User: A methionine sits on a helix of my target, about a turn beyond an isoleucine and a leucine. The protein is pyridoxal phosphate homeostasis protein from Alphaproteobacteria, and I have a 71-residue minibinder design for it.

Target: MILSKENANVNTLMISEISNNINYIRKAINRSAAESELDPAAVTLIAVSKGQPIEKIEAALIAGQRVFAENRIQEAESKWLNYRTCYDNIELHLICPLQTNKVSKAVKIFDVIQTIDRPKLAWKIAKETEKQNRRLTCYIQVNTGEENHKAGVTPSSADAFIARCRDGFGLNIAGLMCIPPVNDNSILHFAMLREIAKRNNIANLSMGMSNDFEKAVKMGATHVRIGTAIFNKSK

Starting binder: GDDDRAARERRWFRRFMRFLMERIAKLYKTDPDLAREFLPYMLQYAARHARRRRRDDDDDDDDDDRDDDDF

Backbone model:
Amino acid sequence: MILSKENANVNTLMISEISNNINYIRKAINRSAAESELDPAAVTLIAVSKGQPIEKIEAALIAGQRVFAENRIQEAESKWLNYRTCYDNIELHLICPLQTNKVSKAVKIFDVIQTIDRPKLAWKIAKETEKQNRRLTCYIQVNTGEENHKAGVTPSSADAFIARCRDGFGLNIAGLMCIPPVNDNSILHFAMLREIAKRNNIANLSMGMSNDFEKAVKMGATHVRIGTAIFNKSK
Amino acid sequence: GDDDRAARERRWFRRFMRFLMERIAKLYKTDPDLAREFLPYMLQYAARHARRRRRDDDDDDDDDDRDDDDF
Repeated sequence: MILSKENANVNTLMISEISNNINYIRKAINRSAAESELDPAAVTLIAVSKGQPIEKIEAALIAGQRVFAENRIQEAESKWLNYRTCYDNIELHLICPLQTNKVSKAVKIFDVIQTIDRPKLAWKIAKETEKQNRRLTCYIQVNTGEENHKAGVTPSSADAFIARCRDGFGLNIAGLMCIPPVNDNSILHFAMLREIAKRNNIANLSMGMSNDFEKAVKMGATHVRIGTAIFNKSK
Repeated sequence: GDDDRAARERRWFRRFMRFLMERIAKLYKTDPDLAREFLPYMLQYAARHARRRRRDDDDDDDDDDRDDDDF
């Protein structure tokens, strides 16, 4: 009896903390969407689980979270292999730059790749999805700040690259993604991403993180990426 | 057909600025504090792009360049 209660308290506490963090963020998303007359149900919360221990990932799964993002392919493979057999509807997003020699494994493990930004990568992904008979969802990353060392296509070249990926390589380009400059107000960058998506009839916008997701939602984000506020927030 | 990179960037810039003007007008109705926060960044961006356009323009700018905004 005592051992059972101690085990329940430990598991229940971690589940309760992560569940409360998720609910807090969801309420902020819903409020932000409603204030801009947008549908709150159209916004997906992506739990960024990179670097998180398996216990915290499981607590999020128990709390009902199903959409996650990972930064490293090898880490994601070891963490998610068993959970896909235990939980229905897990959706994994790759959100880091992808090297072409890792494309085969990325296509095997992930449901969505958000970081497509060059023809060689896009071509390799197209070939691997065909080879593996996988239906892979792809987002193109746009370097909205035009920072020399950041991944992504420039805003002015995005239309041509989208067309090449979609019409030339046959990829399922369902979204765009951006990571605005750290020291800039992100609202302009969210507006840039939305305009490019609208002009190209692309429905999904992956934009907004812990410090700016409310602005991103008001600007039309369909996916927000939240890590430490879910997994590492203490009371 | 526009094969000139500079002309492509000018066309993109004009479309983007039109989109921003429409978005700010809508935002003033629903979140005027956010709209007021947004406007200075839009103006700063437009000014920076206008300086790039003057340097990169192929042939249409004379020595009497203007600091025009598209909004």

How should I read the effects of mutations?

Advisor: Every structure and every effect on binding here is a computed prediction, not a measurement. Each mutant is compared with the template, meaning the best design so far. Your methionine is target M192.

User: Does the binder attach better after R15N?

Advisor: No, it is predicted to attach less well. The mutation removes a positive charge from binder helix 1. Neither version settles reliably on the target, so contacts cannot explain the loss.

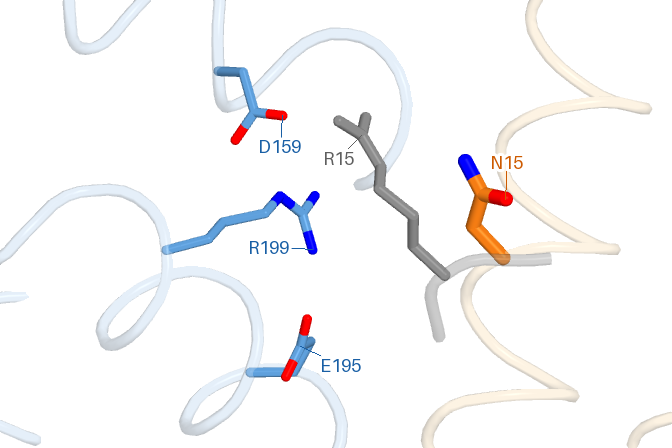
R15N, with the old side chain in gray, the new one in orange, and target D159, E195 and R199 in blue. Throughout, dashed lines are the polar contacts of just the one model drawn; the description keeps to bonds found in a majority of the models.

User: Tell me whether F16Y affects binding.

Advisor: It seems to: predicted binding weakens. Tyrosine adds a hydroxyl to this helix 1 ring, but again there is no dependable placement to interpret. The starting design remains the template.

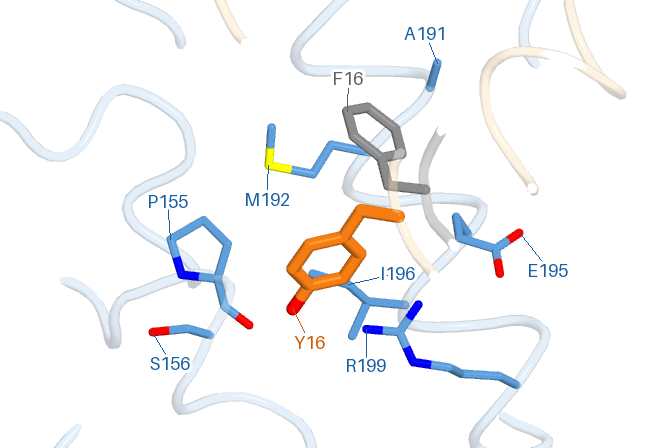
F16Y, with target residues including A191, M192, E195 and I196.

User: Before I order Y41N, does it hurt binding?

Advisor: No, it is predicted to help, and this mutant becomes the template. The binder now has a defined position, with N41 on helix 2 resting against target N185 and I187. The bulky tyrosine may have kept that helix from seating.

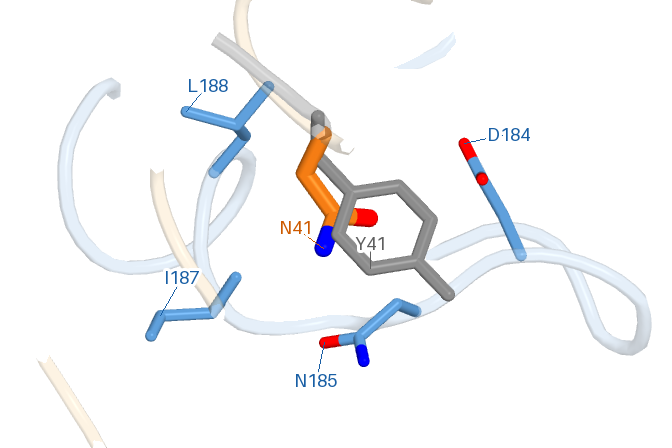
Y41N beside target D184, N185, I187 and L188.

User: Is attachment any better with W12F?

Advisor: Yes, it is predicted to be far better, and W12F is carried forward. On helix 1, tryptophan lies against target P155, S156 and M192. Phenylalanine keeps these and adds I196, although binder L34 loses touch with target K215. The smaller ring probably fits this largely nonpolar spot more snugly.

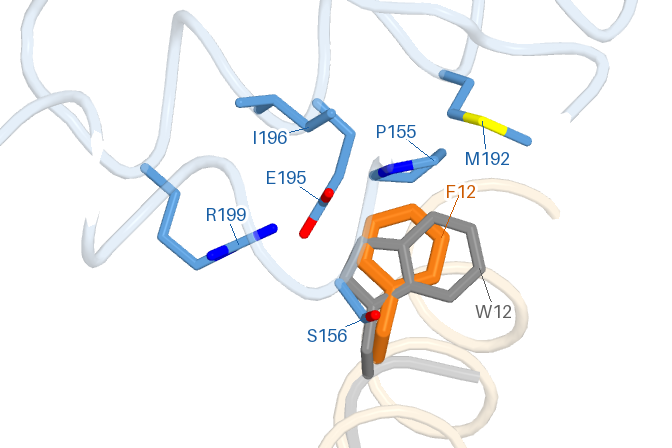
W12F, with target residues including P155, S156, M192 and I196.

User: Does F38H affect binding?

Advisor: It doesn't appear to in the prediction, so the template stays. F38 on helix 2 touches target I187, L188, A191 and M219. The more polar histidine keeps only I187 and M219, and binder L20 parts from target L188. Some of the phenylalanine's packing is apparently dispensable.

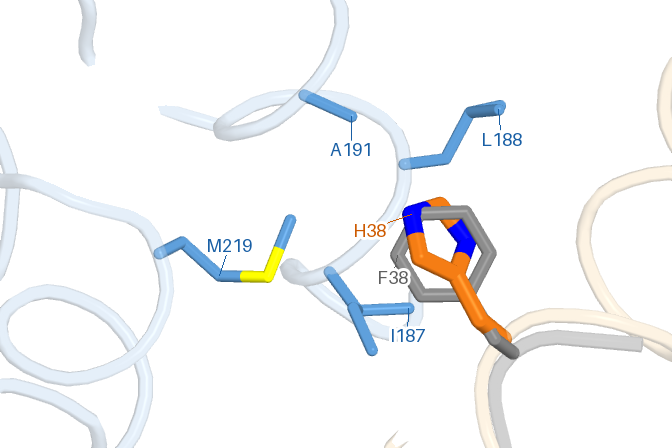
F38H among target I187, L188, A191 and M219.

User: Before R15E+E37L goes on the order sheet, does it hurt?

Advisor: Yes, predicted binding suffers badly, and the binder's placement becomes uncertain. In the template, R15 forms a salt bridge with target D159, while E37 on helix 2 forms one with target K215 and hydrogen-bonds to N185. Glutamate at 15 would face another acid, and leucine at 37 can make neither polar interaction. Either mutation, or both, could be responsible.

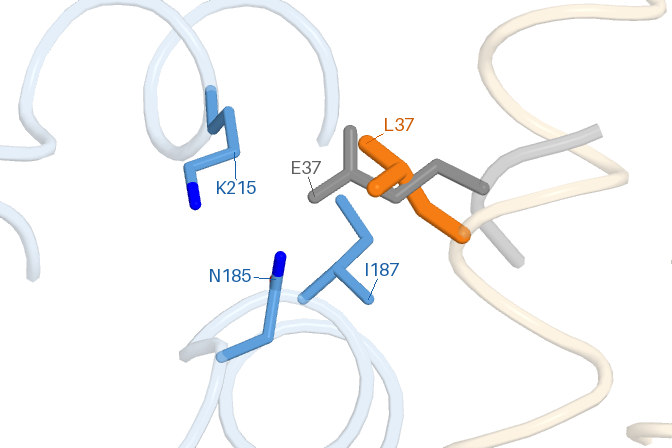
E37L with target N185, I187 and K215.

User: Does the binder hold on better after F12L?

Advisor: No, its predicted hold is far weaker. Leucine retains target S156 but loses P155, M192 and I196. Nearby, binder R15 swaps its salt bridge from target D159 to E195, and binder E9 shifts from target E146 toward S156. Leucine seems too small for a space that phenylalanine fills and tryptophan may crowd.

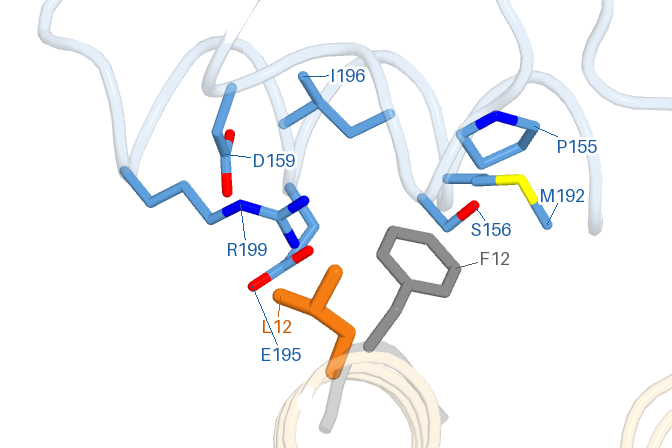
F12L, with target residues including P155, S156, D159, M192 and I196.

User: Tell me whether F16Y makes a difference on the current template.

Advisor: It seems to: modelled binding weakens greatly. F16 lies against target A191, M192 and E195. Tyrosine keeps A191 and M192 and gains a hydrogen bond to the L188 backbone, but loses E195. Burying a hydroxyl means stripping away its water, and the new bond may not repay that cost.

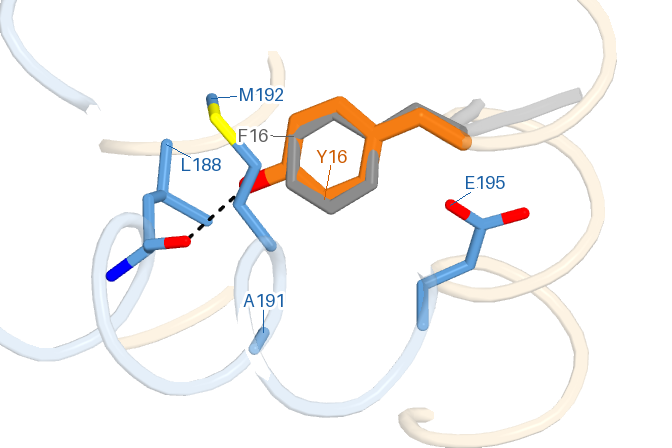
F16Y beside target L188, A191, M192 and E195.

User: Would ordering F16Y+D31P cost me any binding?

Advisor: Yes, a large loss is predicted, with no reliable placement left. Besides altering the ring that meets target A191, M192 and E195, this mutant replaces a loop aspartate that pairs with target K218 while sitting near the like-charged E35. Proline also restricts the backbone, but F16Y is so damaging alone that the role of D31P is unclear.

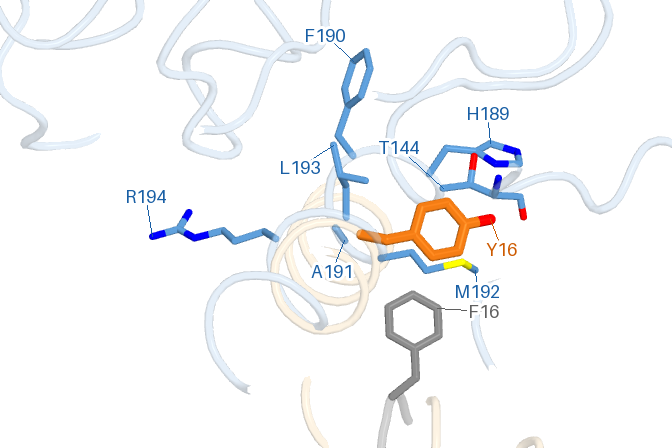
F16Y, with the mutant laid onto the earlier design's pose and target residues including A191, M192 and R194.

User: Can you say whether R23L improves attachment?

Advisor: Yes, the prediction improves, and this becomes the template. R23 on helix 1 sits near target R194, another positive charge, whereas leucine contacts target M219. Binder N41 gains a hydrogen bond to the target L188 backbone, though binder L20 and F38 lose some packing. Trading repulsion for a nonpolar contact plausibly explains the gain.

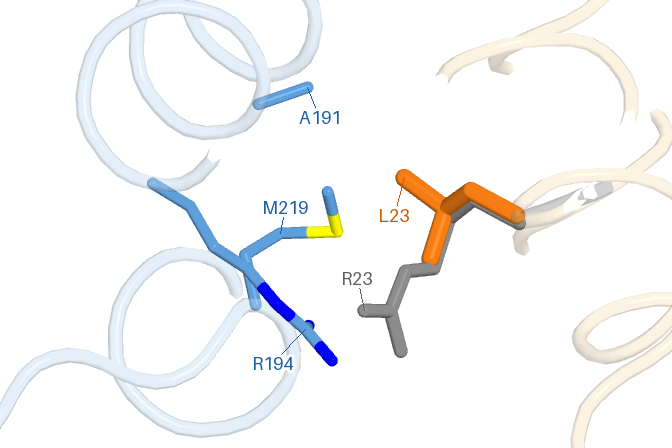
R23L near target A191, R194 and M219.

User: Does R66L change how well it binds?

Advisor: It doesn't appear to: computed binding is about the same, so R66 stays. Neither side chain makes lasting contact with the target from this loop near the binder's C-terminus.

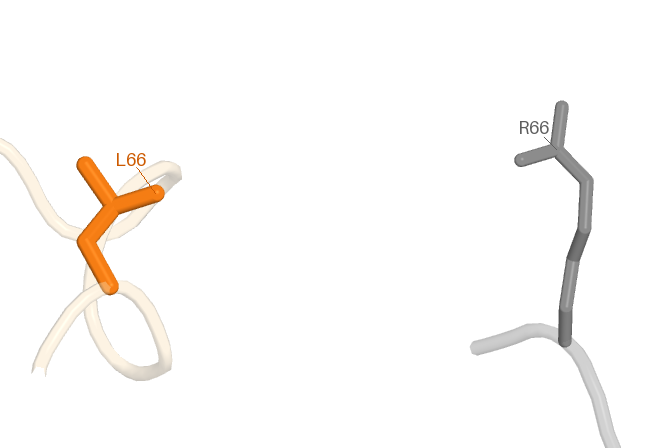
R66L, with the old binder laid onto the new pose and no target residue close enough to draw.

User: Before I order R15G, is it harmful?

Advisor: Yes, binding is expected to suffer. Arginine pairs with target D159 and lies along R199 despite their shared charge, while glycine merely grazes E195. The lost salt bridge is a likely cause, and glycine may also loosen helix 1.

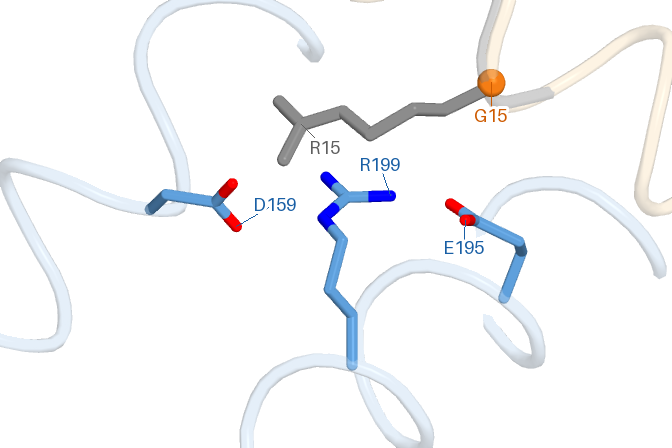
R15G with target D159, E195 and R199.

User: Does F38L+D57Q attach better?

Advisor: Yes, it is predicted to, and both helix 2 mutations join the template. Leucine keeps the phenylalanine's contact with target I187 and gives up L188. Binder L34, E37 and N41 gain packing against target M219, K215 and I187, respectively, while N41 loses its backbone hydrogen bond and binder F19 leaves target A191. Position 57 has no stable contact either way. Leucine may let the helix reseat, but neither mutation is seen alone.

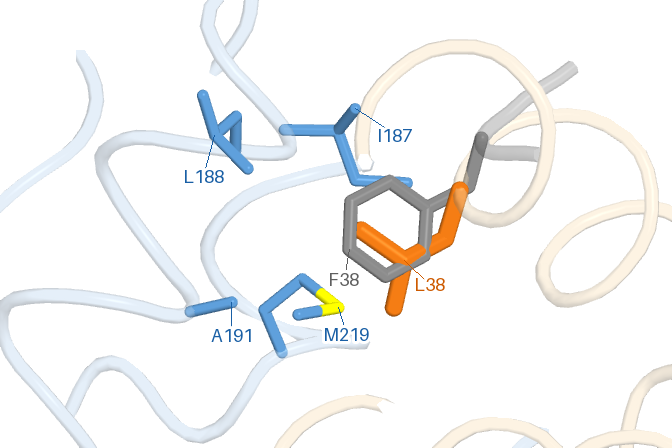
F38L among target I187, L188, A191 and M219.

User: Tell me whether Y45W has an effect.

Advisor: It doesn't appear to alter predicted binding, and Y45 stays. Either ring on helix 2 covers target L188 and M192. Binder L20 regains target L188 and binder R52 forms a salt bridge with target E146, without clear benefit.

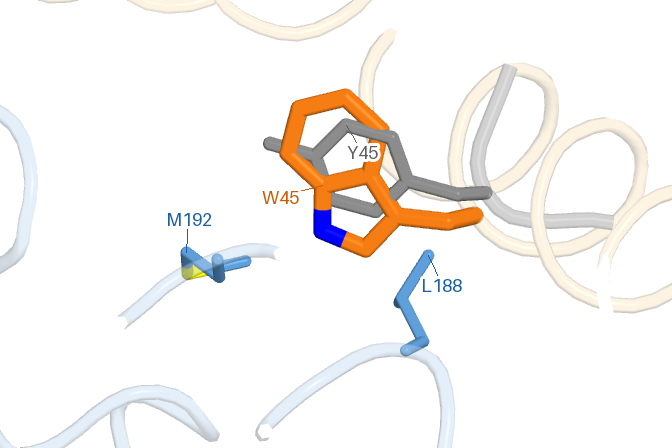
Y45W against target L188 and M192.

User: If I order R8H+N41V, does binding suffer?

Advisor: No, the pair is predicted to be essentially neutral and is not kept. On helix 1, R8 brushes target S156 and S157, and histidine only S156. Valine retains the asparagine's contacts with target N185 and I187 and adds L188. Binder D31 gains a hydrogen bond to target S36, and binder R48 a salt bridge with target D184. The amide at 41 seems unnecessary.

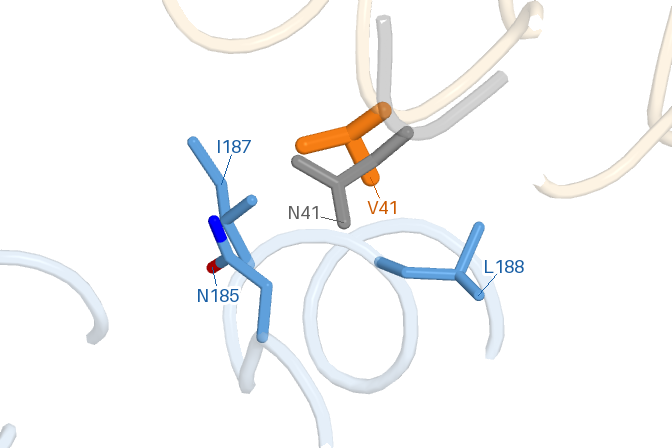
N41V beside target N185, I187 and L188.

User: Is the binder's grip better after D69I?

Advisor: No, it is modelled as about the same, and the template stands. Neither aspartate nor isoleucine engages the target consistently from this C-terminal loop.

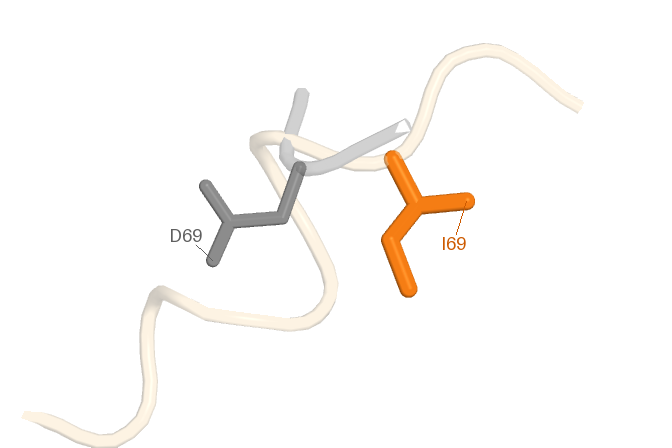
D69I, with the old binder laid onto the new pose and no target residue near enough to show.

User: Does D64K influence binding?

Advisor: It doesn't appear to in the prediction, so D64 stays. Neither charge at this helix 2 position makes persistent target contact. Binder R48 and R52 gain salt bridges with target D184 and E146, but exposed ion pairs often contribute little.

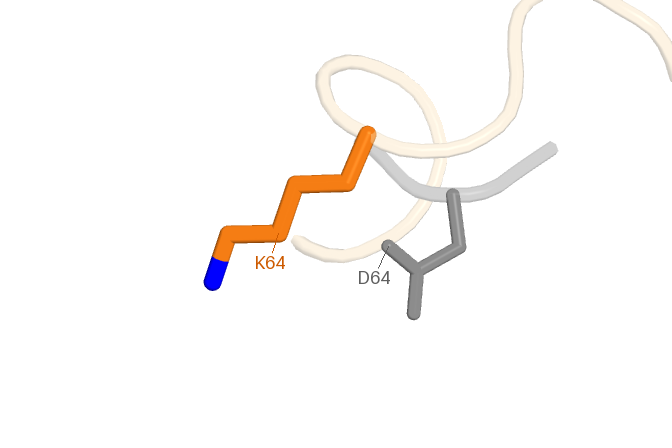
D64K, with the old binder laid onto the new pose and no target residue within drawing range.

User: Before I add A6L+N41A to the order, does it hurt?

Advisor: No, its computed effect is essentially neutral, and the template is unchanged. Position 6 on helix 1 has no regular target contact either way. Where asparagine rests on target N185 and I187, alanine only skims them and L188. Binder F19 regains target A191, binder L34 loses target M219, and binder E37 moves its packing from target I187 to N185. Close packing at 41 appears optional.

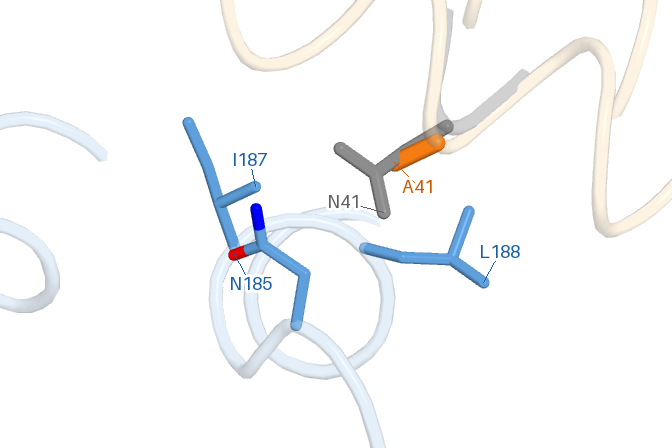
N41A beside target N185, I187 and L188.

User: Which design comes out best overall?

Advisor: It is W12F+R23L+F38L+Y41N+D57Q, which has a confidently modelled interface and is predicted to bind far better than the start.

Its sequence: GDDDRAARERRFFRRFMRFLMELIAKLYKTDPDLARELLPNMLQYAARHARRRRRDQDDDDDDDDRDDDDF

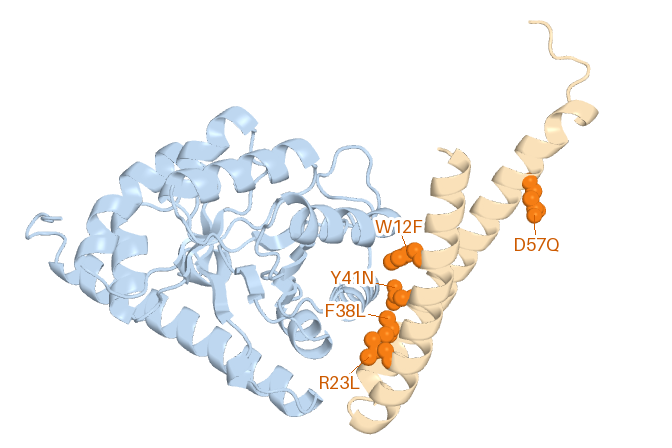
The final complex, with the target in pale blue, the binder in pale orange, and side chains that differ from the start as orange spheres.

User: What does this target want from a binder?

Advisor: The predictions favor two helices covering the nonpolar strip of target I187, L188, A191, M192 and I196. On binder helix 1, they favor phenylalanine at 12 and 16, both against target M192, with F19 lying along target R194 and E195. Arginine suits 15, opposite target D159, and leucine beats arginine at 23, although its contact with target M219 is not a steady feature of the final design.

On helix 2, L34, E37, L38 and N41 gather around target I187. E37 also pairs with target K215, though its own contribution is never isolated. Position 41 accepts asparagine and, in double mutants, valine or alanine, while 45 takes tyrosine or tryptophan. Leucine at 38 is favored in the company of D57Q.

The predictions argue against tryptophan or leucine at 12, losing the arginine at 15, tyrosine at 16 or 41, and probably a positive charge facing target R194. Mutations at binder positions 64, 66 and 69, away from the interface, offer no predicted gain.